The target, a bacterial prevent-host-death family protein: MFEANCLEEQPADIVARVMEEQSPCFVTAREGVRGVLVPLDEVYTEVLETHPRVINALMKDLVRPGKDMAMYCVQVSMTDEQDAIRFTDEEGEPVLALVGAMRFLRWLEEENDEDSEEP

The starting binder, a nanobody: QWQLVESGGGLVQAGGSLRLSCTASGFISSNRLNGWYRQTAGNEREWVAFILSDGSTYYADSVKGRFTISRDNAKNTVYLQMNSLKPEDTAVYYCAARNNDTGVISWGQGTPVTVSS

The site centred on a target helix bearing Met71, Val74, Gln75, Ser77 and Met78, which the binder covered with Leu33, Tyr37, Trp47, Phe50, Tyr58, Arg98 and Ile105. Beside it, the target's Arg30, on a strand, and Glu31, in a loop, offered a charged edge to the CDRs, while its Arg53 met the binder's framework. Numbering is sequential along each chain and follows no antibody scheme. All structures and binding changes described here were computed, not measured.

## Variant 1: position 31

Swapping the binder's asparagine 31 to leucine sent predicted binding sharply down from the starting baseline. This CDR1 asparagine had only grazed the target's Glu31, and the variant could not be placed reliably. A hydrophobic side chain probably made a poor neighbour for that acidic loop.

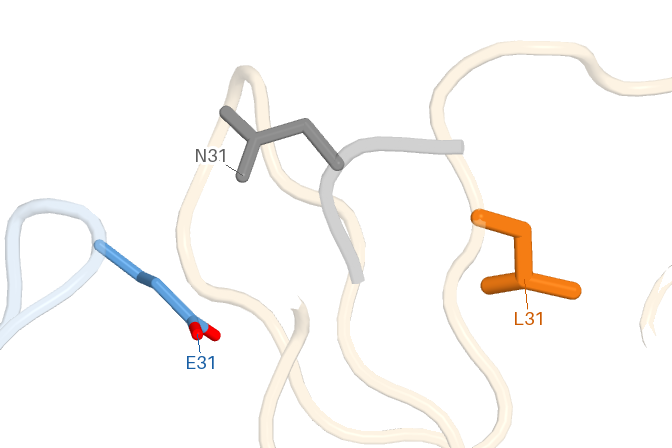
Asparagine 31 (gray) to leucine (orange), overlaid on the earlier pose, with the target's Glu31 in blue. Each close-up shows one of several predicted models, with close polar atoms joined by dashes; a bond that most other predictions lack is treated as absent in the text.

## Variant 2: position 58

Tyrosine 58 to leucine was strongly unfavorable for computed binding. The CDR2 tyrosine had rested against the target's Lys67 and Met71. No dependable pose emerged with leucine, which may have lacked the ring's breadth for covering those long side chains.

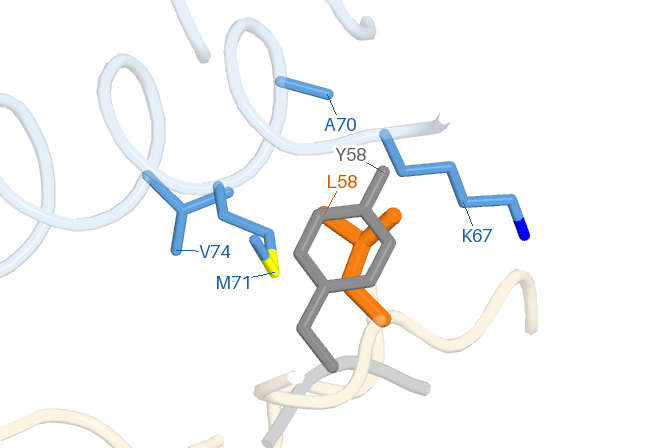
Tyrosine 58 to leucine, with the target's Lys67, Ala70, Met71 and Val74.

## Variant 3: positions 52 and 100

With leucine 52 swapped to asparagine and asparagine 100 to lysine, the binder was predicted to hold far more loosely. In CDR2, Leu52 had packed against the target's Arg30, and in CDR3, Asn100 had hydrogen-bonded to the target's Glu31. The new pose was uncertain, and neither swap could be blamed alone.

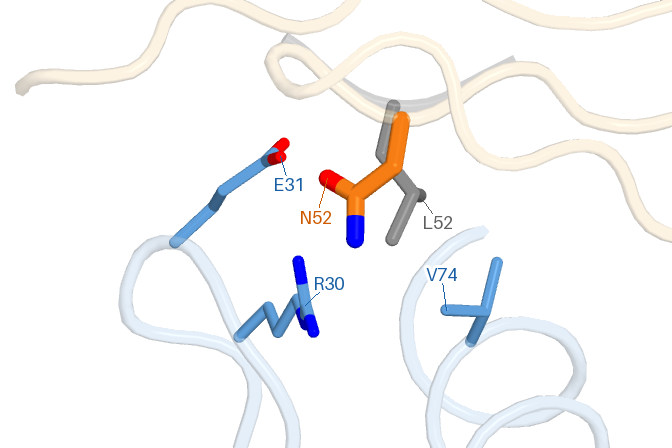
Leucine 52 to asparagine, overlaid on the earlier pose, with the target's Arg30, Glu31 and Val74.

## Variant 4: positions 58 and 105

The variant combining tyrosine 58 to histidine and isoleucine 105 to proline engaged the target much less strongly than the baseline in the model, and had no convincing placement. Histidine may have covered the target's Lys67 and Met71 less well, while proline could have distorted CDR3 where Ile105 had met the target's Met78.

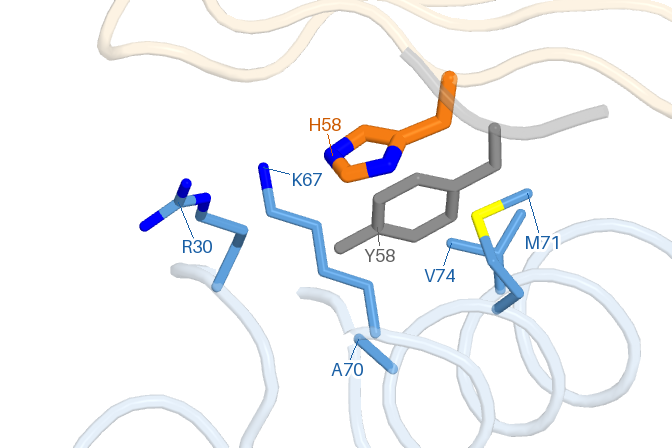
Tyrosine 58 to histidine, with the target's Lys67, Ala70 and Met71.

## Variant 5: positions 54 and 100

With aspartate 54 swapped to tryptophan and asparagine 100 to histidine, binding was expected to decrease greatly. The pair removed a CDR2 salt bridge to the target's Arg30 and replaced a hydrogen-bond partner of its Glu31. The pose was unresolved, but bulky rings may have fitted this polar edge badly.

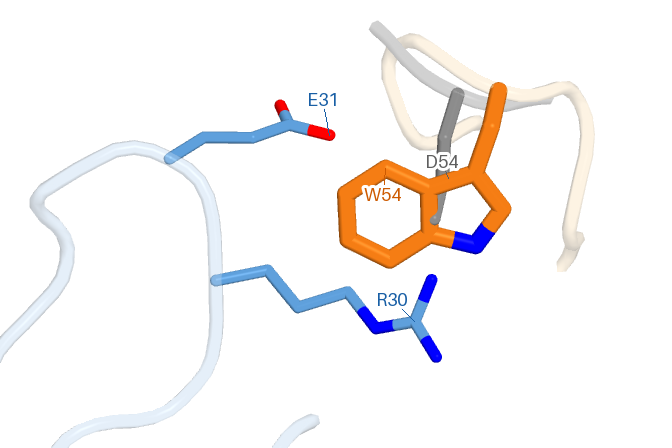
Aspartate 54 to tryptophan, overlaid on the earlier pose, with the target's Arg30 and Glu31.

## Variant 6: position 53

Upon swapping serine 53 to arginine, the complex was predicted to form far less readily. The CDR2 serine had hydrogen-bonded to the target's Glu31. Arginine offered a complementary charge, yet gave no credible pose, perhaps because it was too long for the space.

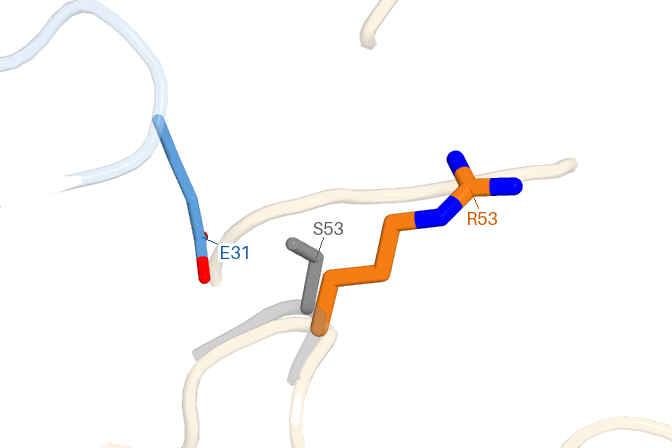
Serine 53 to arginine, overlaid on the earlier pose, with the target's Glu31.

## Variant 7: positions 31 and 50

Swapping asparagine 31 to arginine and phenylalanine 50 to arginine drove predicted binding steeply down. Phe50, in CDR2, had lain across the target's Val74, Gln75 and Met78, where burying a charge would probably be costly. With no reliable pose, that could not be separated from the change beside the target's Glu31.

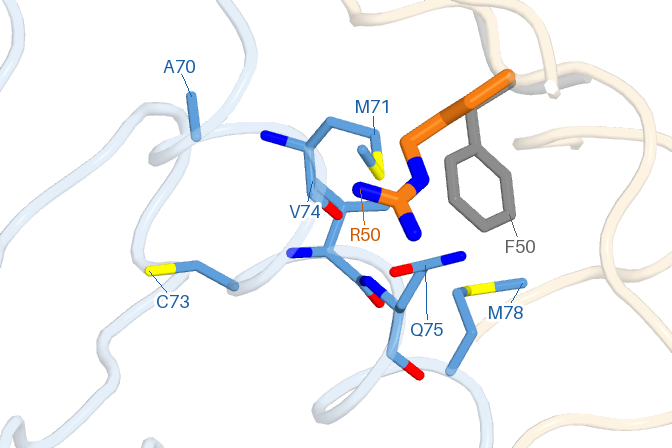
Phenylalanine 50 to arginine, overlaid on the earlier pose, with the target's Val74, Gln75 and Met78.

## Variant 8: positions 53 and 105

Serine 53 to lysine with isoleucine 105 to histidine was highly unfavorable for modelled binding, and left the pose in doubt. A long cation again replaced the serine beside the target's Glu31, and a polar ring replaced hydrocarbon against its Met78. Either could have been responsible.

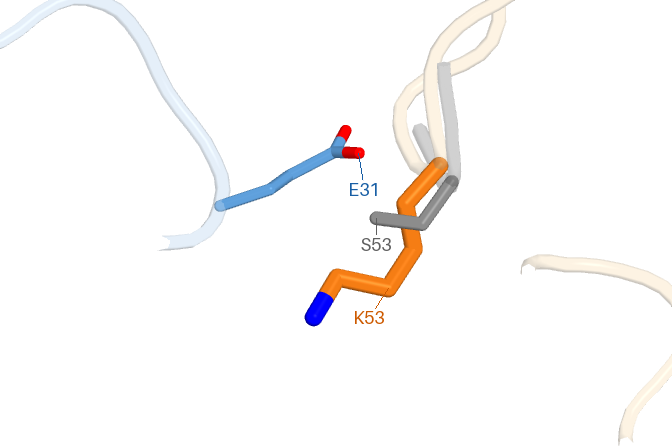
Serine 53 to lysine, overlaid on the earlier pose, with the target's Glu31.

## Variant 9: positions 32 and 56

With arginine 32 swapped to histidine and serine 56 to isoleucine, the binder was predicted to hold far more tightly, and this became the baseline. In CDR1, His32 gave up arginine's glancing contact with the target's Glu31. In CDR2, Ile56 merely brushed the target's Arg30 and Lys67, as serine had.

The gains lay elsewhere: the binder's Asn31 now hydrogen-bonded to the backbone of the target's Glu31, and Arg98 packed against the target's Ser77. The swaps may have settled the loops indirectly, though their shares were unknown.

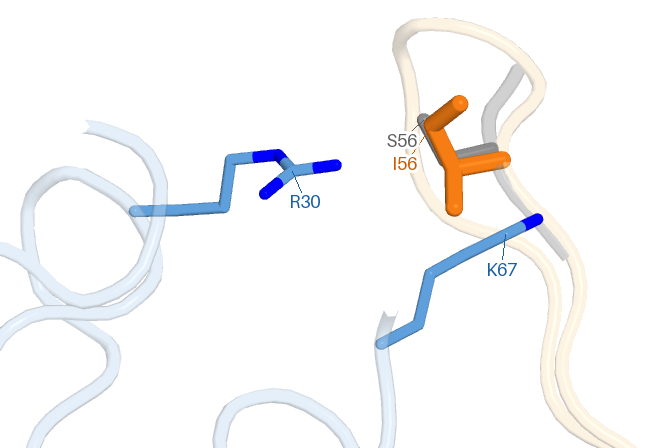
Serine 56 to isoleucine, with the target's Arg30 and Lys67.

## Variant 10: position 50

The phenylalanine 50 to leucine variant engaged the target about as strongly as the baseline in the model, and was not kept. Leucine held the target's Val74 but let go of Gln75 and Met78, and the binder's Asn31 and Arg98 lost their bonds to the target's Glu31 and Gly32. In possible compensation, the binder's Leu33, Leu52 and Ser53 gained contacts with that glutamate, and its Asp101 no longer held a like charge nearby.

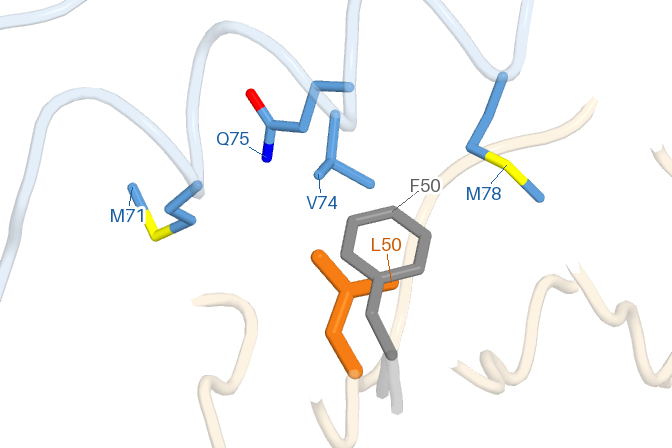
Phenylalanine 50 to leucine, with the target's Val74, Gln75 and Met78.

## Variant 11: position 31

With asparagine 31 swapped to glycine, binding was expected to decrease from the baseline. The hydrogen bond to the backbone of the target's Glu31 disappeared, and glycine made no lasting contact in its place. It may also have loosened CDR1.

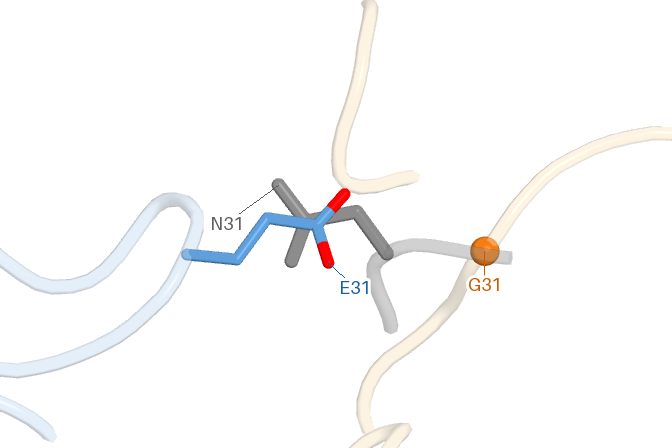
Asparagine 31 to glycine, with the target's Glu31.

## Variant 12: positions 58 and 98

Upon swapping tyrosine 58 to glutamate and arginine 98 to phenylalanine, the complex was predicted to form much less readily. Tyr58 had covered the target's Lys67, Ala70 and Met71. Arg98, in CDR3, had bonded to the target's backbone at Gly32 and Ser77 while leaning on Ser77 and Met78. Both anchors changed at once, and no trustworthy pose remained.

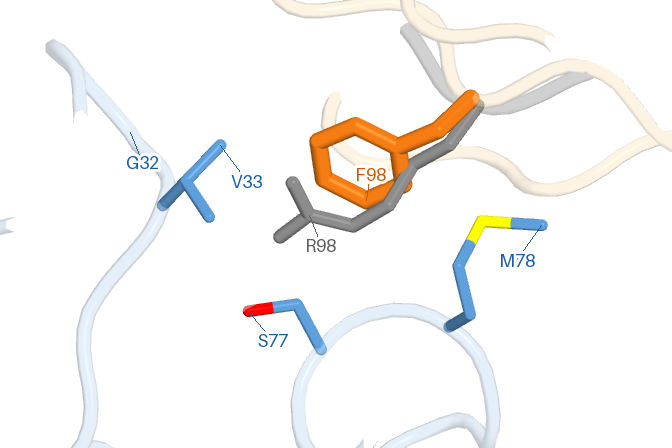
Arginine 98 to phenylalanine, overlaid on the earlier pose, with the target's Gly32, Ser77 and Met78.

## Variant 13: position 98

Swapping arginine 98 to tyrosine alone sent predicted binding far down, with no settled placement. Arginine's long arm and multiple donors had bridged the target's loop and helix at Gly32 and Ser77, which a rigid ring with one hydroxyl presumably could not do.

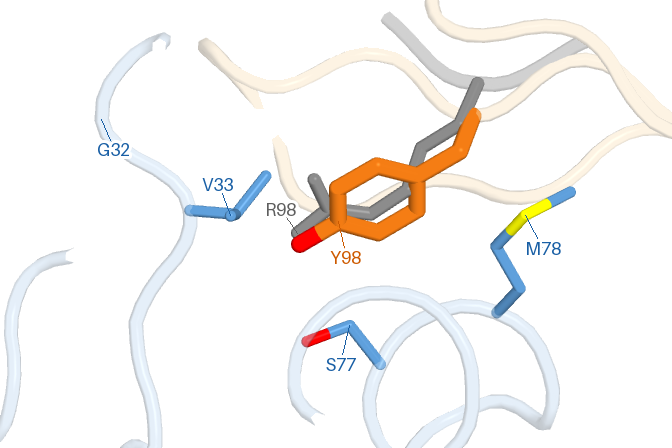
Arginine 98 to tyrosine, with the target's Gly32, Val33, Ser77 and Met78.

## Variant 14: positions 57 and 105

Threonine 57 to tryptophan with isoleucine 105 to methionine was unfavorable for computed binding. In CDR2, Trp57 made a backbone hydrogen bond to the target's Lys67, which threonine had only skimmed. Met105 kept the target's Met78 but lost Asp80. Either that loss or tryptophan's bulk may have outweighed the new bond.

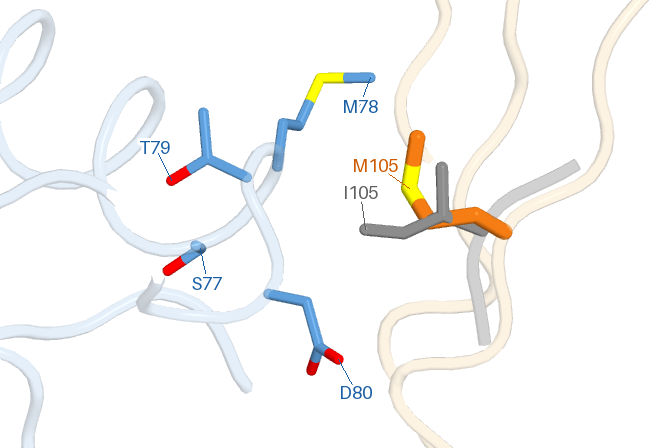
Isoleucine 105 to methionine, with the target's Met78 and Asp80.

## Variant 15: positions 33 and 56

With leucine 33 swapped to phenylalanine and isoleucine 56 to alanine, the binder was predicted to hold more loosely. Phe33, in CDR1, kept the target's Val74, but both it and Phe50 lost Met78, and Ala56 no longer reached the target's Lys67. The binder gained other contacts with the target's Met71 and Glu31 but lost its own Asn31 hydrogen bond and Glu44 salt bridge, suggesting a shift that either swap could have caused.

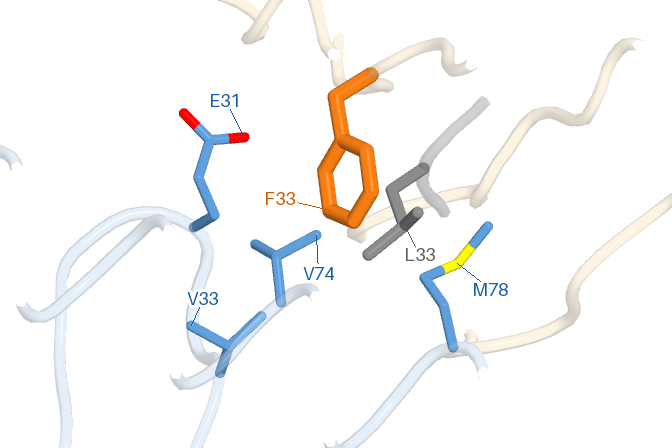
Leucine 33 to phenylalanine, with the target's Glu31, Val74 and Met78.

## Variant 16: positions 50 and 54

The variant combining phenylalanine 50 to methionine and aspartate 54 to arginine engaged the target far less strongly than the baseline in the model, and could not be positioned with confidence. Arginine probably turned attraction to the target's Arg30 into repulsion, although losing the ring against the helix may also have mattered.

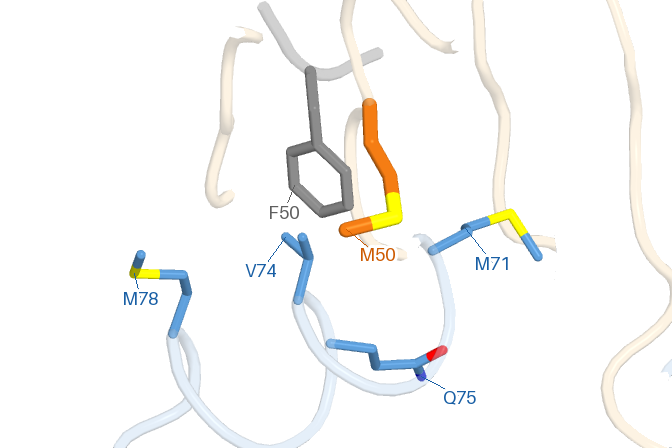
Phenylalanine 50 to methionine, with the target's Val74, Gln75 and Met78.

## Variant 17: position 33

With leucine 33 swapped to isoleucine, binding was expected to increase, and this became the baseline. Both side chains packed against the target's Val74 and Met78, so the contacts did not explain the gain. Branching nearer the backbone may have given a snugger fit.

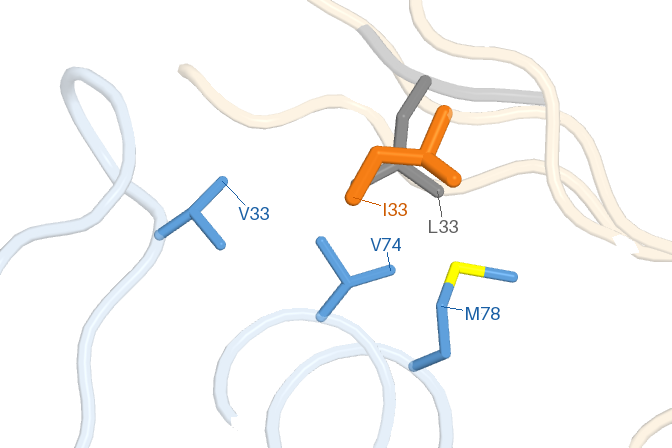
Leucine 33 to isoleucine, with the target's Val33, Val74 and Met78.

## Variant 18: positions 33 and 96

Upon swapping isoleucine 33 to leucine and alanine 96 to leucine, the complex was predicted to form far less readily. In CDR3, Leu96 pressed on the target's Met78, which alanine had scarcely reached, while Leu33 kept only the target's Val74. The binder's Leu52 moved from the target's Arg30 to Glu31, and the binder lost its Asn31 hydrogen bond and Glu44 salt bridge. Crowding around Met78 may have added to the cost of undoing the previous swap.

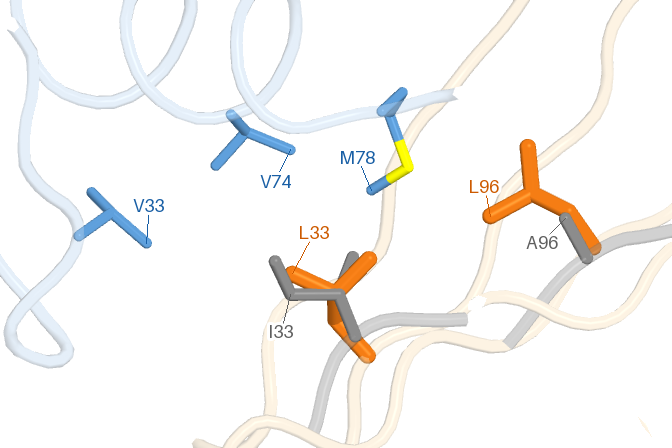
Isoleucine 33 to leucine and alanine 96 to leucine, with the target's Val33, Val74 and Met78.

## Variant 19: position 50

Swapping phenylalanine 50 to leucine, now alongside Ile33, sent predicted binding sharply down. Leucine only skimmed the target's Val74, Gln75 and Met78. The binder again gained contacts around the target's Glu31, but Asn31 and Arg98 lost their bonds to the target's backbone, this time including Ser77. The same swap had been roughly neutral alongside Leu33, so the binder's positions 33 and 50 appeared coupled.

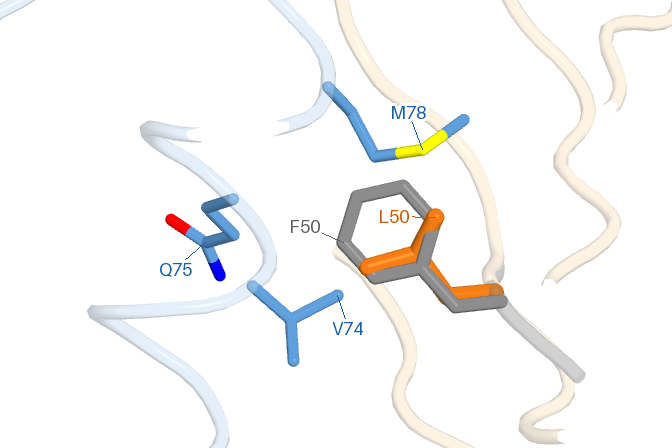
Phenylalanine 50 to leucine, with the target's Val74, Gln75 and Met78.

## What the predictions favor

The best design was variant 17, carrying His32, Ile33 and Ile56: QWQLVESGGGLVQAGGSLRLSCTASGFISSNHINGWYRQTAGNEREWVAFILSDGITYYADSVKGRFTISRDNAKNTVYLQMNSLKPEDTAVYYCAARNNDTGVISWGQGTPVTVSS

Its predicted binding was far better than that of the start, with moderate confidence in the modelled interface.

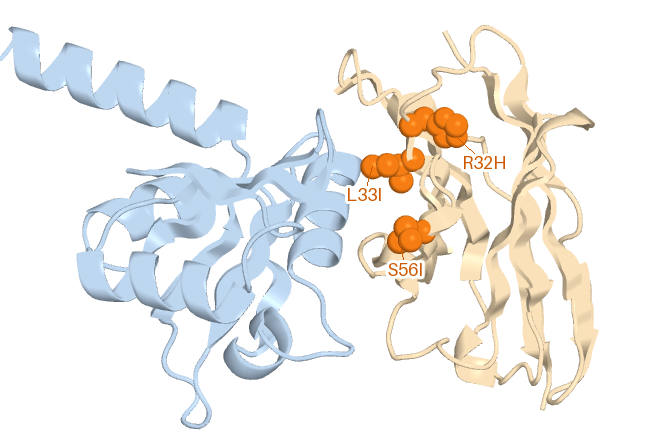
The whole final complex, with the target pale blue, the binder pale orange and side chains that differ from the start as orange spheres.

The predictions favor a closely fitted hydrophobic and aromatic surface over the target's Met71, Val74 and Met78, supplied by the binder's Ile33, Tyr37, Trp47, Phe50, Tyr58 and Ile105. Isoleucine at 33 is best paired with phenylalanine at 50.

Around that core, they favor specific polar partners: the binder's Arg98 for the target's backbone at Gly32 and Ser77, Asn31 for the backbone of the target's Glu31, and the acidic Asp54 and Glu44 for the target's Arg30 and Arg53. The binder's His32 and Ile56 are favored as a pair, despite little direct contact.

Single swaps in the binder argue against leucine or glycine at 31, arginine at 53, leucine at 58 and tyrosine at 98. Paired swaps warn, less firmly, against positive charge at 50 or 54, extra bulk at 33 or 96, and replacing Asn100 or Ile105.